# Exploring an antibody interface with a bacterial cofactor biosynthesis protein

The starting design is an antibody Fv that sits against a strand and neighbouring loops of its target, a bacterial dinitrogenase iron-molybdenum cofactor biosynthesis domain-containing protein. Every structure and outcome here is computed, and none is measured.

Target sequence: MKICLPTEGKNGLSEVVHNHFGSAKYFTIYDTSLKLIEIIKNDNEHHEHGSCNPVGSISKYNIDAIMTNGMGRRAVQKLNDDGIKVYLLDGNTVNEAIKNFETNKLTELTSENACGGHGCH

Starting design: VH: QVQLQQSGAELVKPGASVKISCKASGVSSTRYADNWVKQRPGKGLEWIGQINTGNGETNYNGKFKGKATLTADKSSSTAYMQLSSLSSEDSAVYFCARSPAGSEFIVLVYWGQGTSVTVSS VL: DIQMTQTTSSLSASLGDRVTISCRASQDIGNFLNWYQQKPDGTVKLLIYYASLHLSGVPSRFSGSGSGTDYSLTISNLEQEDIATYFCQQGDELPVTFGGGTKLEIK

In silico complex, binder last:
């Protein structure tokens, strides 16, 4: 299972998780079967609104899930339609978030519990 | 699990060229770069370069520019390294090794068995 | 280029011992350091990546530590199968560079 975390830099396990998935400078990808992390740069060809295509940036890495501090209902549904699960981040660092995931402590976002409209900004 | 199978040993004359193959097998969702590593007795390990298996983009160690040429055949999952203008200094074992493509962090996760090249008159 | 230094080229120890192999980078590499094992038959495998992380299937008696420029591989409870040469490698900058290797022998 491959899980994608938005990160502020490339410091690996100690790196700070970024609050907004689409505007992260990097993604840190964890493979739960191999126990391998990868660090990829988000495409920084942003439009003026900060993010162009966050799903397109990660689609070639065959991601099964993402972690985020919040996400709107439409975005969660679109990811779920593509077979990608969405989890609430728990932890300030990649290592903390991975540990919380491995102990099944993370809350899954669905269209039922995701933020409605614009209220999750 | 990915396995890398290299072509067999080569005995060649000075001034000739040789082409070593590295065939990947096994299903993986991770995209890779194929790296090549030279090992001479007493010289340790030297990275020659890498080729992205998806788009064919290459990076070379400056020491091997003009010596090594990296190519890949996506349809057969096979990478190649050609060594030109062989001299006794090219006598070594050559490894192929796979790293996750596009990662800011280069780690050689899977290794081939090595190919011995001997240059003698 | 980043120079990687393993000052100990060979090391002899007994079964069951604990050994530490050191590696130094010429500059801070941000924990982008990997350890490889090369068996006597020439086969190579990754043991430790990102200074301290294991892939699935790597025995727990292998551990990595360090940061910045100074890194170590520790092998506890040495077994006969641990006869090998151990290389460190930085993955921070191209060209990728390796330490000179530390050959471990069991007496």

Residues are numbered sequentially along each chain, without an antibody numbering scheme. Heavy CDR-H3 lies along target L36, E38 and I39, while heavy CDR-H1 reaches target K2 and N62. Light CDR-L2 and the adjoining framework meet target N11 to L13 and S33 to I37.

## Trial 1: heavy V107T

Heavy V107, in CDR-H3, only grazes target L36. What happens with threonine, similar in shape but polar?

Result: The variant ranks lower. Its pose is too uncertain for contacts to explain why.

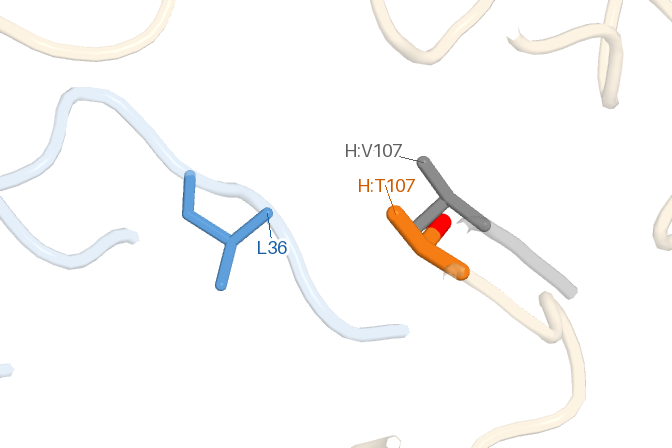
Heavy V107T beside target L36, with the old side chain in gray, the new one in orange and the target in blue. These views use one predicted model apiece and draw its polar contacts as dashes; the description keeps to bonds found in a majority of the models.

## Trial 2: heavy A33S + light Y49H

Heavy A33, in CDR-H1, has no lasting target contact. Light Y49, in the framework, hydrogen-bonds to the backbone of target K35 and I37 and rests against L36 and I37. How do serine and histidine fare?

Result: The pair is predicted to boost binding and joins the working design. Heavy S33 also lacks a lasting contact, while light H49 keeps the hydrogen bonds but no longer packs against target I37. These contacts do not explain the gain, and this trial alone cannot credit either substitution.

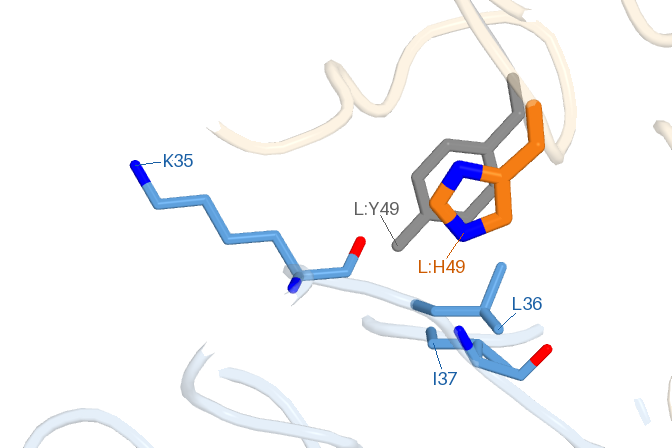
Light Y49H with target K35, L36 and I37.

## Trial 3: heavy T30N

Heavy T30, in CDR-H1, hydrogen-bonds to target K2. Does asparagine make a difference?

Result: Predicted affinity is essentially unchanged, so threonine stays. Heavy N30 makes no consistent contact, and light Y50 picks up packing against target I37. The lost hydrogen bond may matter little, or the new packing may offset it.

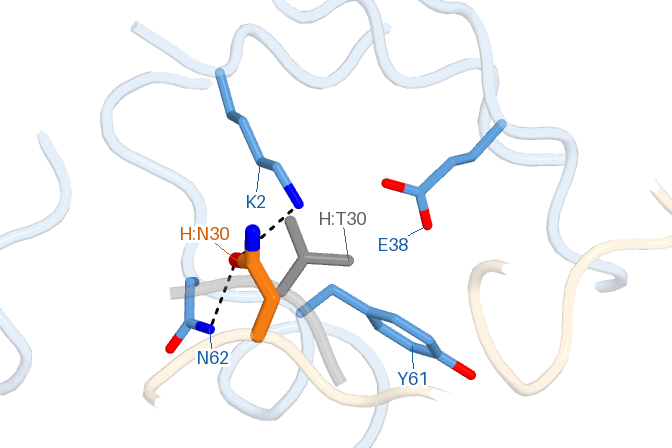
Heavy T30N with target K2, E38, Y61 and N62.

## Trial 4: heavy G102Y + light L55I

Heavy G102, in CDR-H3, skims target I39 and I40, and light L55, in CDR-L2, now just brushes target L34. What follows from adding a ring at the first site and moving a branch at the second?

Result: Predicted affinity increases, and both substitutions are carried forward. Heavy Y102 lies against target Y61 and light I55 against target L36, though heavy E104 leaves target Y26. Either new side chain could help by burying nonpolar surface.

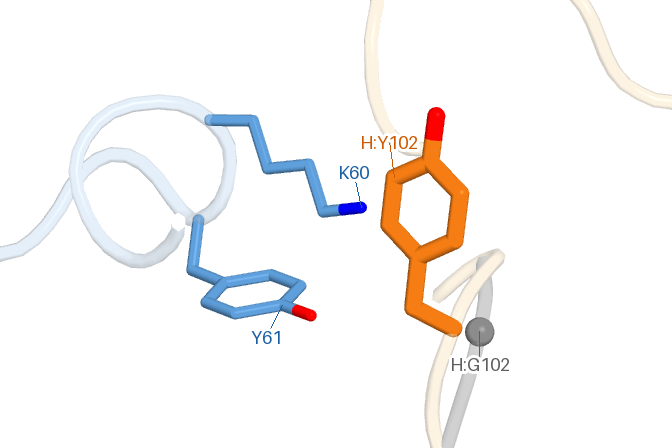
Heavy G102Y with target K60 and Y61.

## Trial 5: heavy Y102N + light Y50E

Heavy Y102 rests on target Y61. Light Y50, in CDR-L2, hydrogen-bonds to the backbone of target K10, N11 and G12 and packs against N11, G12 and I37. Can smaller polar residues stand in for these rings?

Result: The pair comes out behind in the prediction. Heavy N102 still meets target Y61, but light E50 keeps its bonding and packing only at target G12. Thinner coverage of that loop is one plausible cause, although nearby contacts shift too.

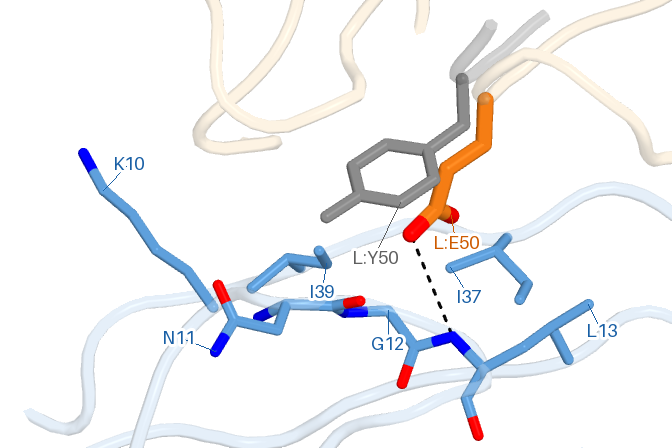
Light Y50E with target K10, N11, G12 and I37.

## Trial 6: heavy P100D + light Y50W

Heavy P100, in CDR-H3, sits against target E38, while light Y50 bonds to the target's K10 to G12 loop. What do aspartate and tryptophan bring?

Result: Together they are predicted to diminish binding. Heavy D100 puts a negative charge beside target E38, and light W50 covers target N11 and G12 without the backbone hydrogen bonds. Repulsion, loss of the tyrosine hydroxyl, or both could be responsible.

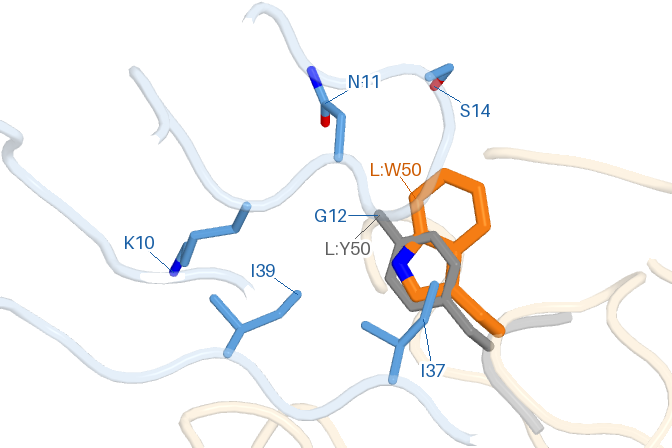
Light Y50W with target K10, N11, G12 and I37.

## Trial 7: heavy Y102I + light L53R

Heavy Y102 contacts target Y61, and light L53, in CDR-L2, nestles against target L13 and I37. How does the interface take isoleucine and arginine?

Result: Predicted affinity decreases sharply. Heavy I102 touches target I40 and Y61. Light R53 keeps target L13 and hydrogen-bonds to target Y30 but loses I37. A charge may suit this hydrophobic patch poorly, though removing the heavy-chain ring may also cost.

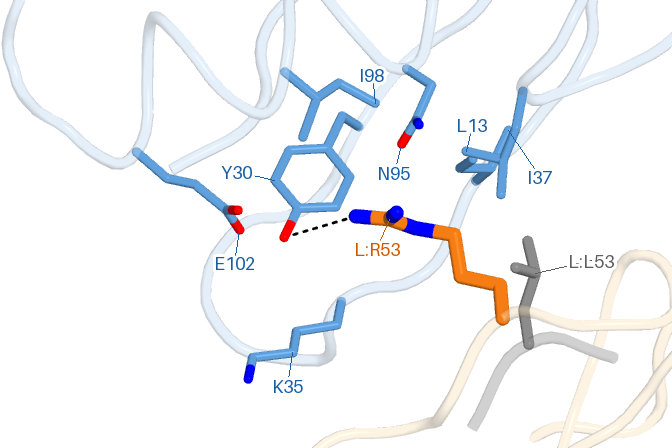
Light L53R with target L13, Y30 and I37.

## Trial 8: heavy S103P

Heavy S103, in CDR-H3, leans on target E38 and hydrogen-bonds to the backbone of I39. What does a rigid proline do here?

Result: The design ranks far lower. Heavy P103 scarcely reaches target I39 and I40, and new contacts from heavy E104, including a salt bridge to target K10, do not compensate. Proline has neither a hydroxyl nor a backbone NH to donate, which probably loosens the pairing with the target strand.

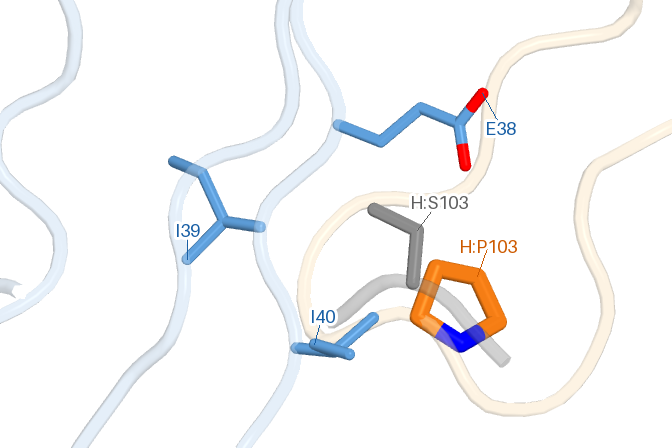
Heavy S103P with target E38, I39 and I40.

## Trial 9: heavy Y102F + heavy S103M

Heavy Y102 meets target Y61, and heavy S103 engages target E38 and I39. What if both give way to side chains without hydroxyls?

Result: This variant comes out far behind in the prediction. Heavy F102 only brushes target I40, while heavy M103 keeps target E38 but loses the bond to I39. That loss echoes trial 8 and may contribute, as may the missing contact with target Y61.

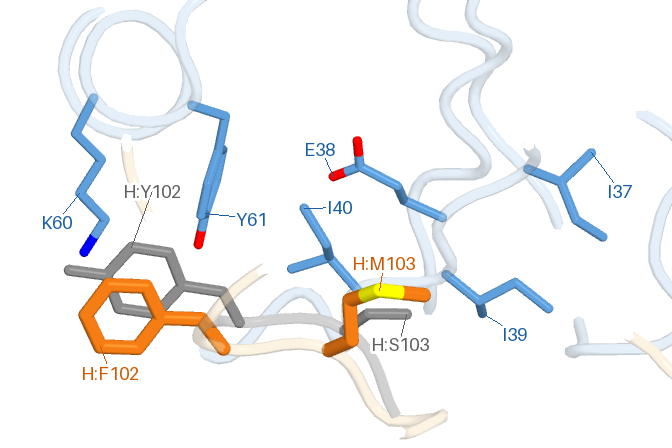
Heavy Y102F + heavy S103M with target E38, I39, I40 and Y61.

## Trial 10: heavy F105Y + light I55K

Heavy F105, in CDR-H3, lightly touches target I37 and I39, and light I55 packs against target L36. How do an added hydroxyl and a lysine play out?

Result: The pair is predicted to diminish binding greatly. Heavy Y105 settles against target I37, but light K55 gives up target L36 and merely grazes L34. Trading a hydrophobic contact for a charge is a likely cost, though the substitutions are not tested separately.

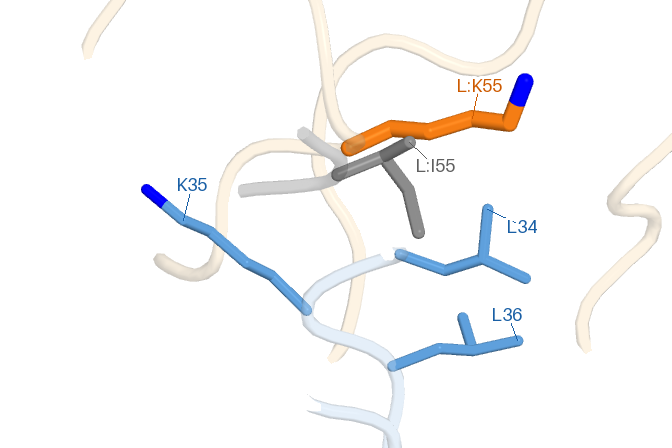
Light I55K with target L34, K35 and L36.

## Trial 11: heavy Y102V

Heavy Y102 lies against Y61 on a target helix. Can a compact valine do the same job?

Result: Valine ranks lower, despite packing against both target I40 and Y61. Since it is the only substitution, the comparison suggests that tyrosine's reach or broad face suits this surface.

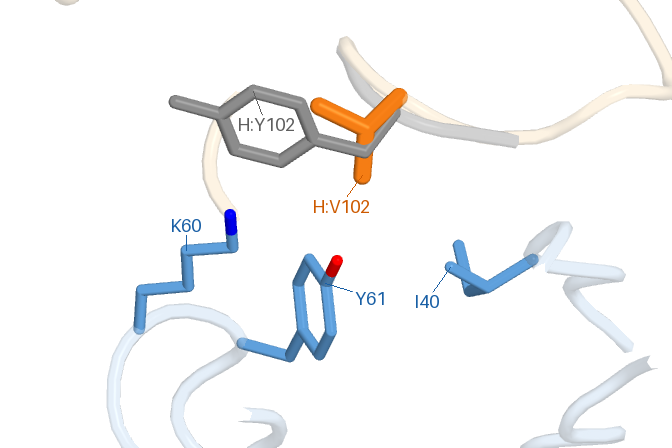
Heavy Y102V with target I40, K60 and Y61.

## Trial 12: heavy E104Y + light H54W

Heavy E104, in CDR-H3, pairs backbone to backbone with target I39 and packs against I39 and K41. Light H54, in CDR-L2, hardly reaches target L34 and K35. What do large aromatics change?

Result: Predicted affinity decreases. Heavy Y104 retains target I39 and both bonds to and packs against K10, while light W54 stays peripheral. Light Y50 loses its bond to target K10. That loss, or removing a negative charge near target lysines, may be the cause.

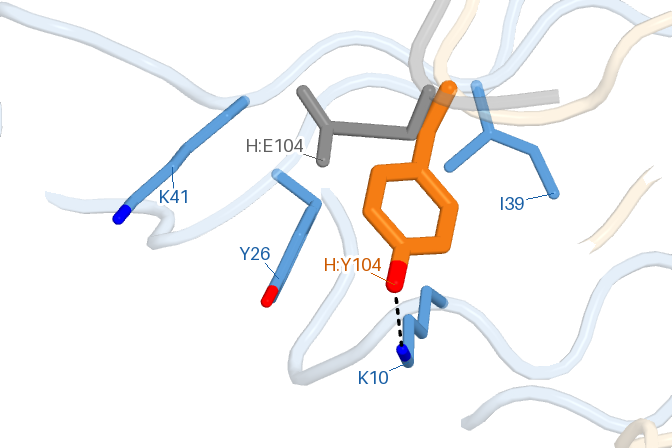
Heavy E104Y with target K10, Y26, I39 and K41.

## Trial 13: heavy P100R

Heavy P100 rests against the acidic target E38. How does a positive side chain fare there?

Result: Arginine comes out behind in the prediction. It forms salt bridges with target D31 and E38 and packs against L36 and E38, but also approaches the positive K2. Repulsion or the loss of proline's rigidity may outweigh the bridges, and either would also fit the aspartate in trial 6.

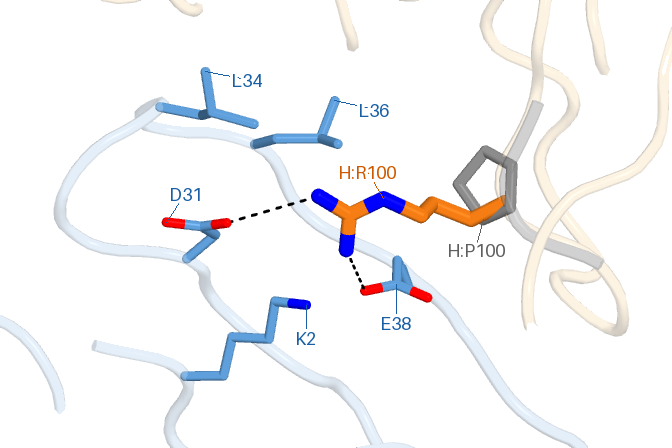
Heavy P100R with target K2, D31, L36 and E38.

## Trial 14: heavy S103N + light H49Y

Heavy S103 contacts target E38 and the backbone of I39, while light H49 contacts target L36 and the backbone of I37. What happens when asparagine arrives and the original tyrosine returns?

Result: The combination ranks lower. Heavy N103 preserves serine's contacts, and light Y49 adds a bond to target K35 and packing against I37. Elsewhere, light F32 loses target I39 and light Y50 loses its bond to target G12, so the larger residues may disturb their neighbours.

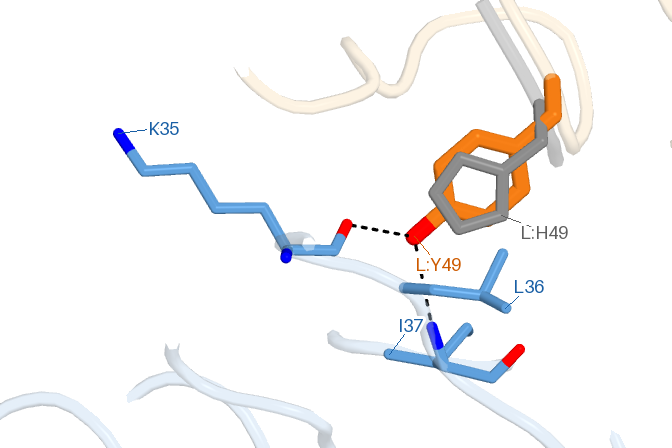
Light H49Y with target K35, L36 and I37.

## Trial 15: heavy R31G

Heavy R31, in CDR-H1, makes only glancing contact with target K60 and N62. What comes of removing its side chain?

Result: Glycine is predicted to boost binding and enters the working design. Heavy G31 remains at the fringe of target K60, against which heavy Y102 now packs, while light Y50 loses its bond to target G12. The arginine lies near that lysine in the starting design, so relief of charge repulsion is a reasonable inference.

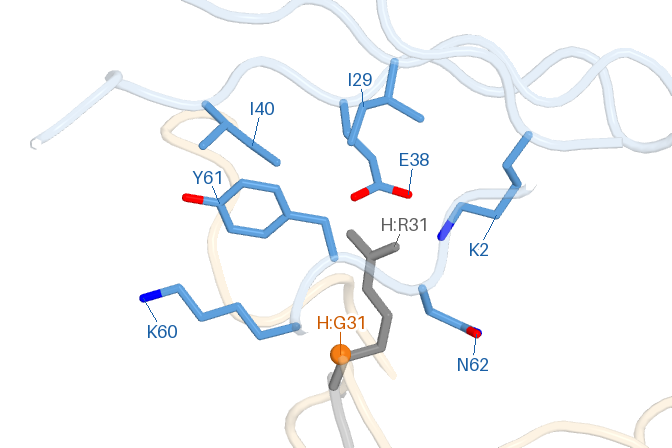
Heavy R31G with target K60, Y61 and N62.

## Trial 16: light H49Y

Light H49 sits against target L36 and hydrogen-bonds to the backbone of I37. How does restoring tyrosine fare on its own?

Result: Predicted affinity decreases, which supports a role for histidine in trial 2. Light Y49 packs along target K35 to I37 and bonds to the backbone of K35 and I37. However, light Y50 loses target I37 and light F32 again loses target I39. The bigger ring may gain its contacts at their expense.

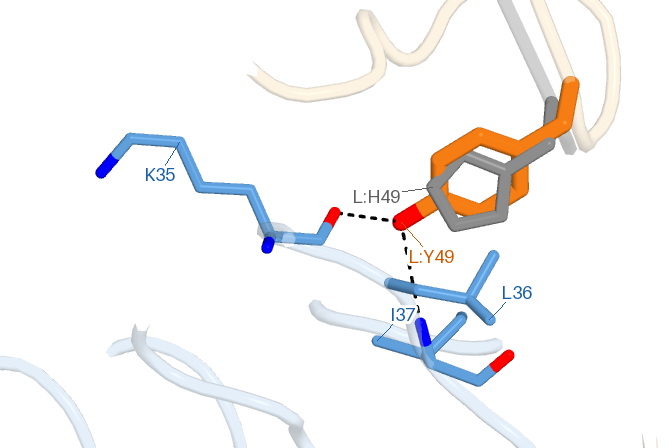
Light H49Y beside target K35, L36 and I37.

## Trial 17: heavy Y102V

With heavy G31 in place, heavy Y102 spans target K60 and Y61. How does valine compare in this setting?

Result: It ranks far lower, and tyrosine stays. Heavy V102 meets target I40 and Y61 but not K60, and heavy E104 loses its packing against target K10. The penalty exceeds that of trial 11, perhaps because tyrosine now contributes more.

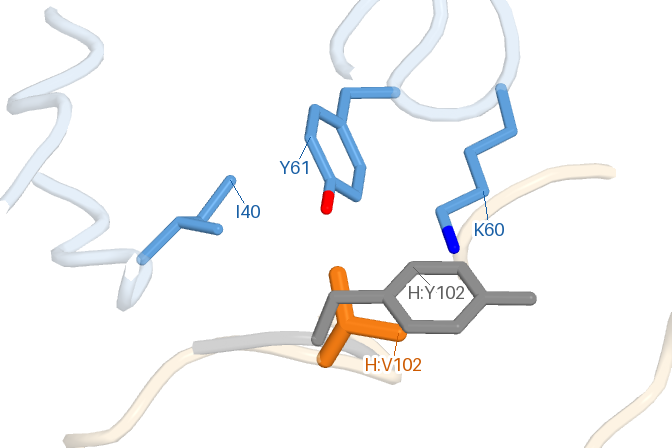
Heavy Y102V beside target I40, K60 and Y61.

## The final design

The best design is the working design from trial 15, carrying heavy R31G + A33S + G102Y and light Y49H + L55I. It ranks far higher than the start, and its interface is predicted with confidence.

Final sequences: VH: QVQLQQSGAELVKPGASVKISCKASGVSSTGYSDNWVKQRPGKGLEWIGQINTGNGETNYNGKFKGKATLTADKSSSTAYMQLSSLSSEDSAVYFCARSPAYSEFIVLVYWGQGTSVTVSS VL: DIQMTQTTSSLSASLGDRVTISCRASQDIGNFLNWYQQKPDGTVKLLIHYASLHISGVPSRFSGSGSGTDYSLTISNLEQEDIATYFCQQGDELPVTFGGGTKLEIK

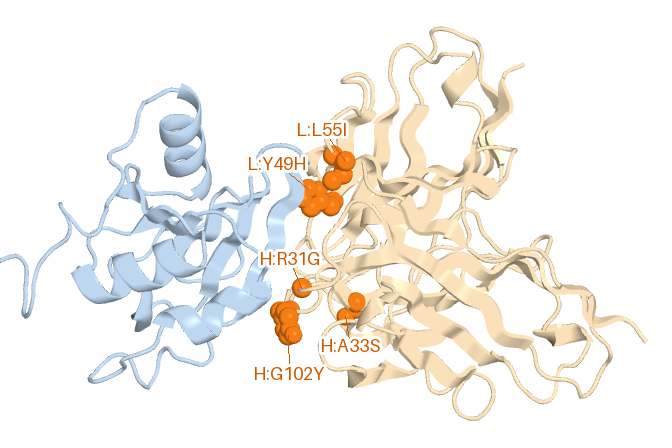
The final complex, with the target in pale blue, the binder in pale orange and side chains that differ from the start as orange spheres.

## What this target wants from a binder

The predictions favor a binder that hydrogen-bonds to exposed target backbone and packs closely around those bonds. In heavy CDR-H3, that means a small hydrogen-bond donor, S103, and the backbone of E104, both engaging target I39. Heavy P100 suits the mixed charges around target E38, and tyrosine is the preferred residue tried at heavy 102, against target K60 and Y61. Nearby, glycine is favored over arginine at heavy 31.

On the light chain, the predictions favor histidine over tyrosine at 49. They also support light Y50 on the target's K10 to G12 loop, and hydrophobic light L53 and I55 against target L13, I37, L34 and L36, although that evidence comes from paired substitutions. Heavy V109, light F32 and light S56 complete the modelled interface but are never varied.

The changes to avoid, by these predictions, are placing charges on the hydrophobic patches, bringing like charges together and giving up the hydrogen bond from heavy 103 to target I39. A bulkier residue with extra contacts can still rank lower, so judge it also by what its neighbours lose.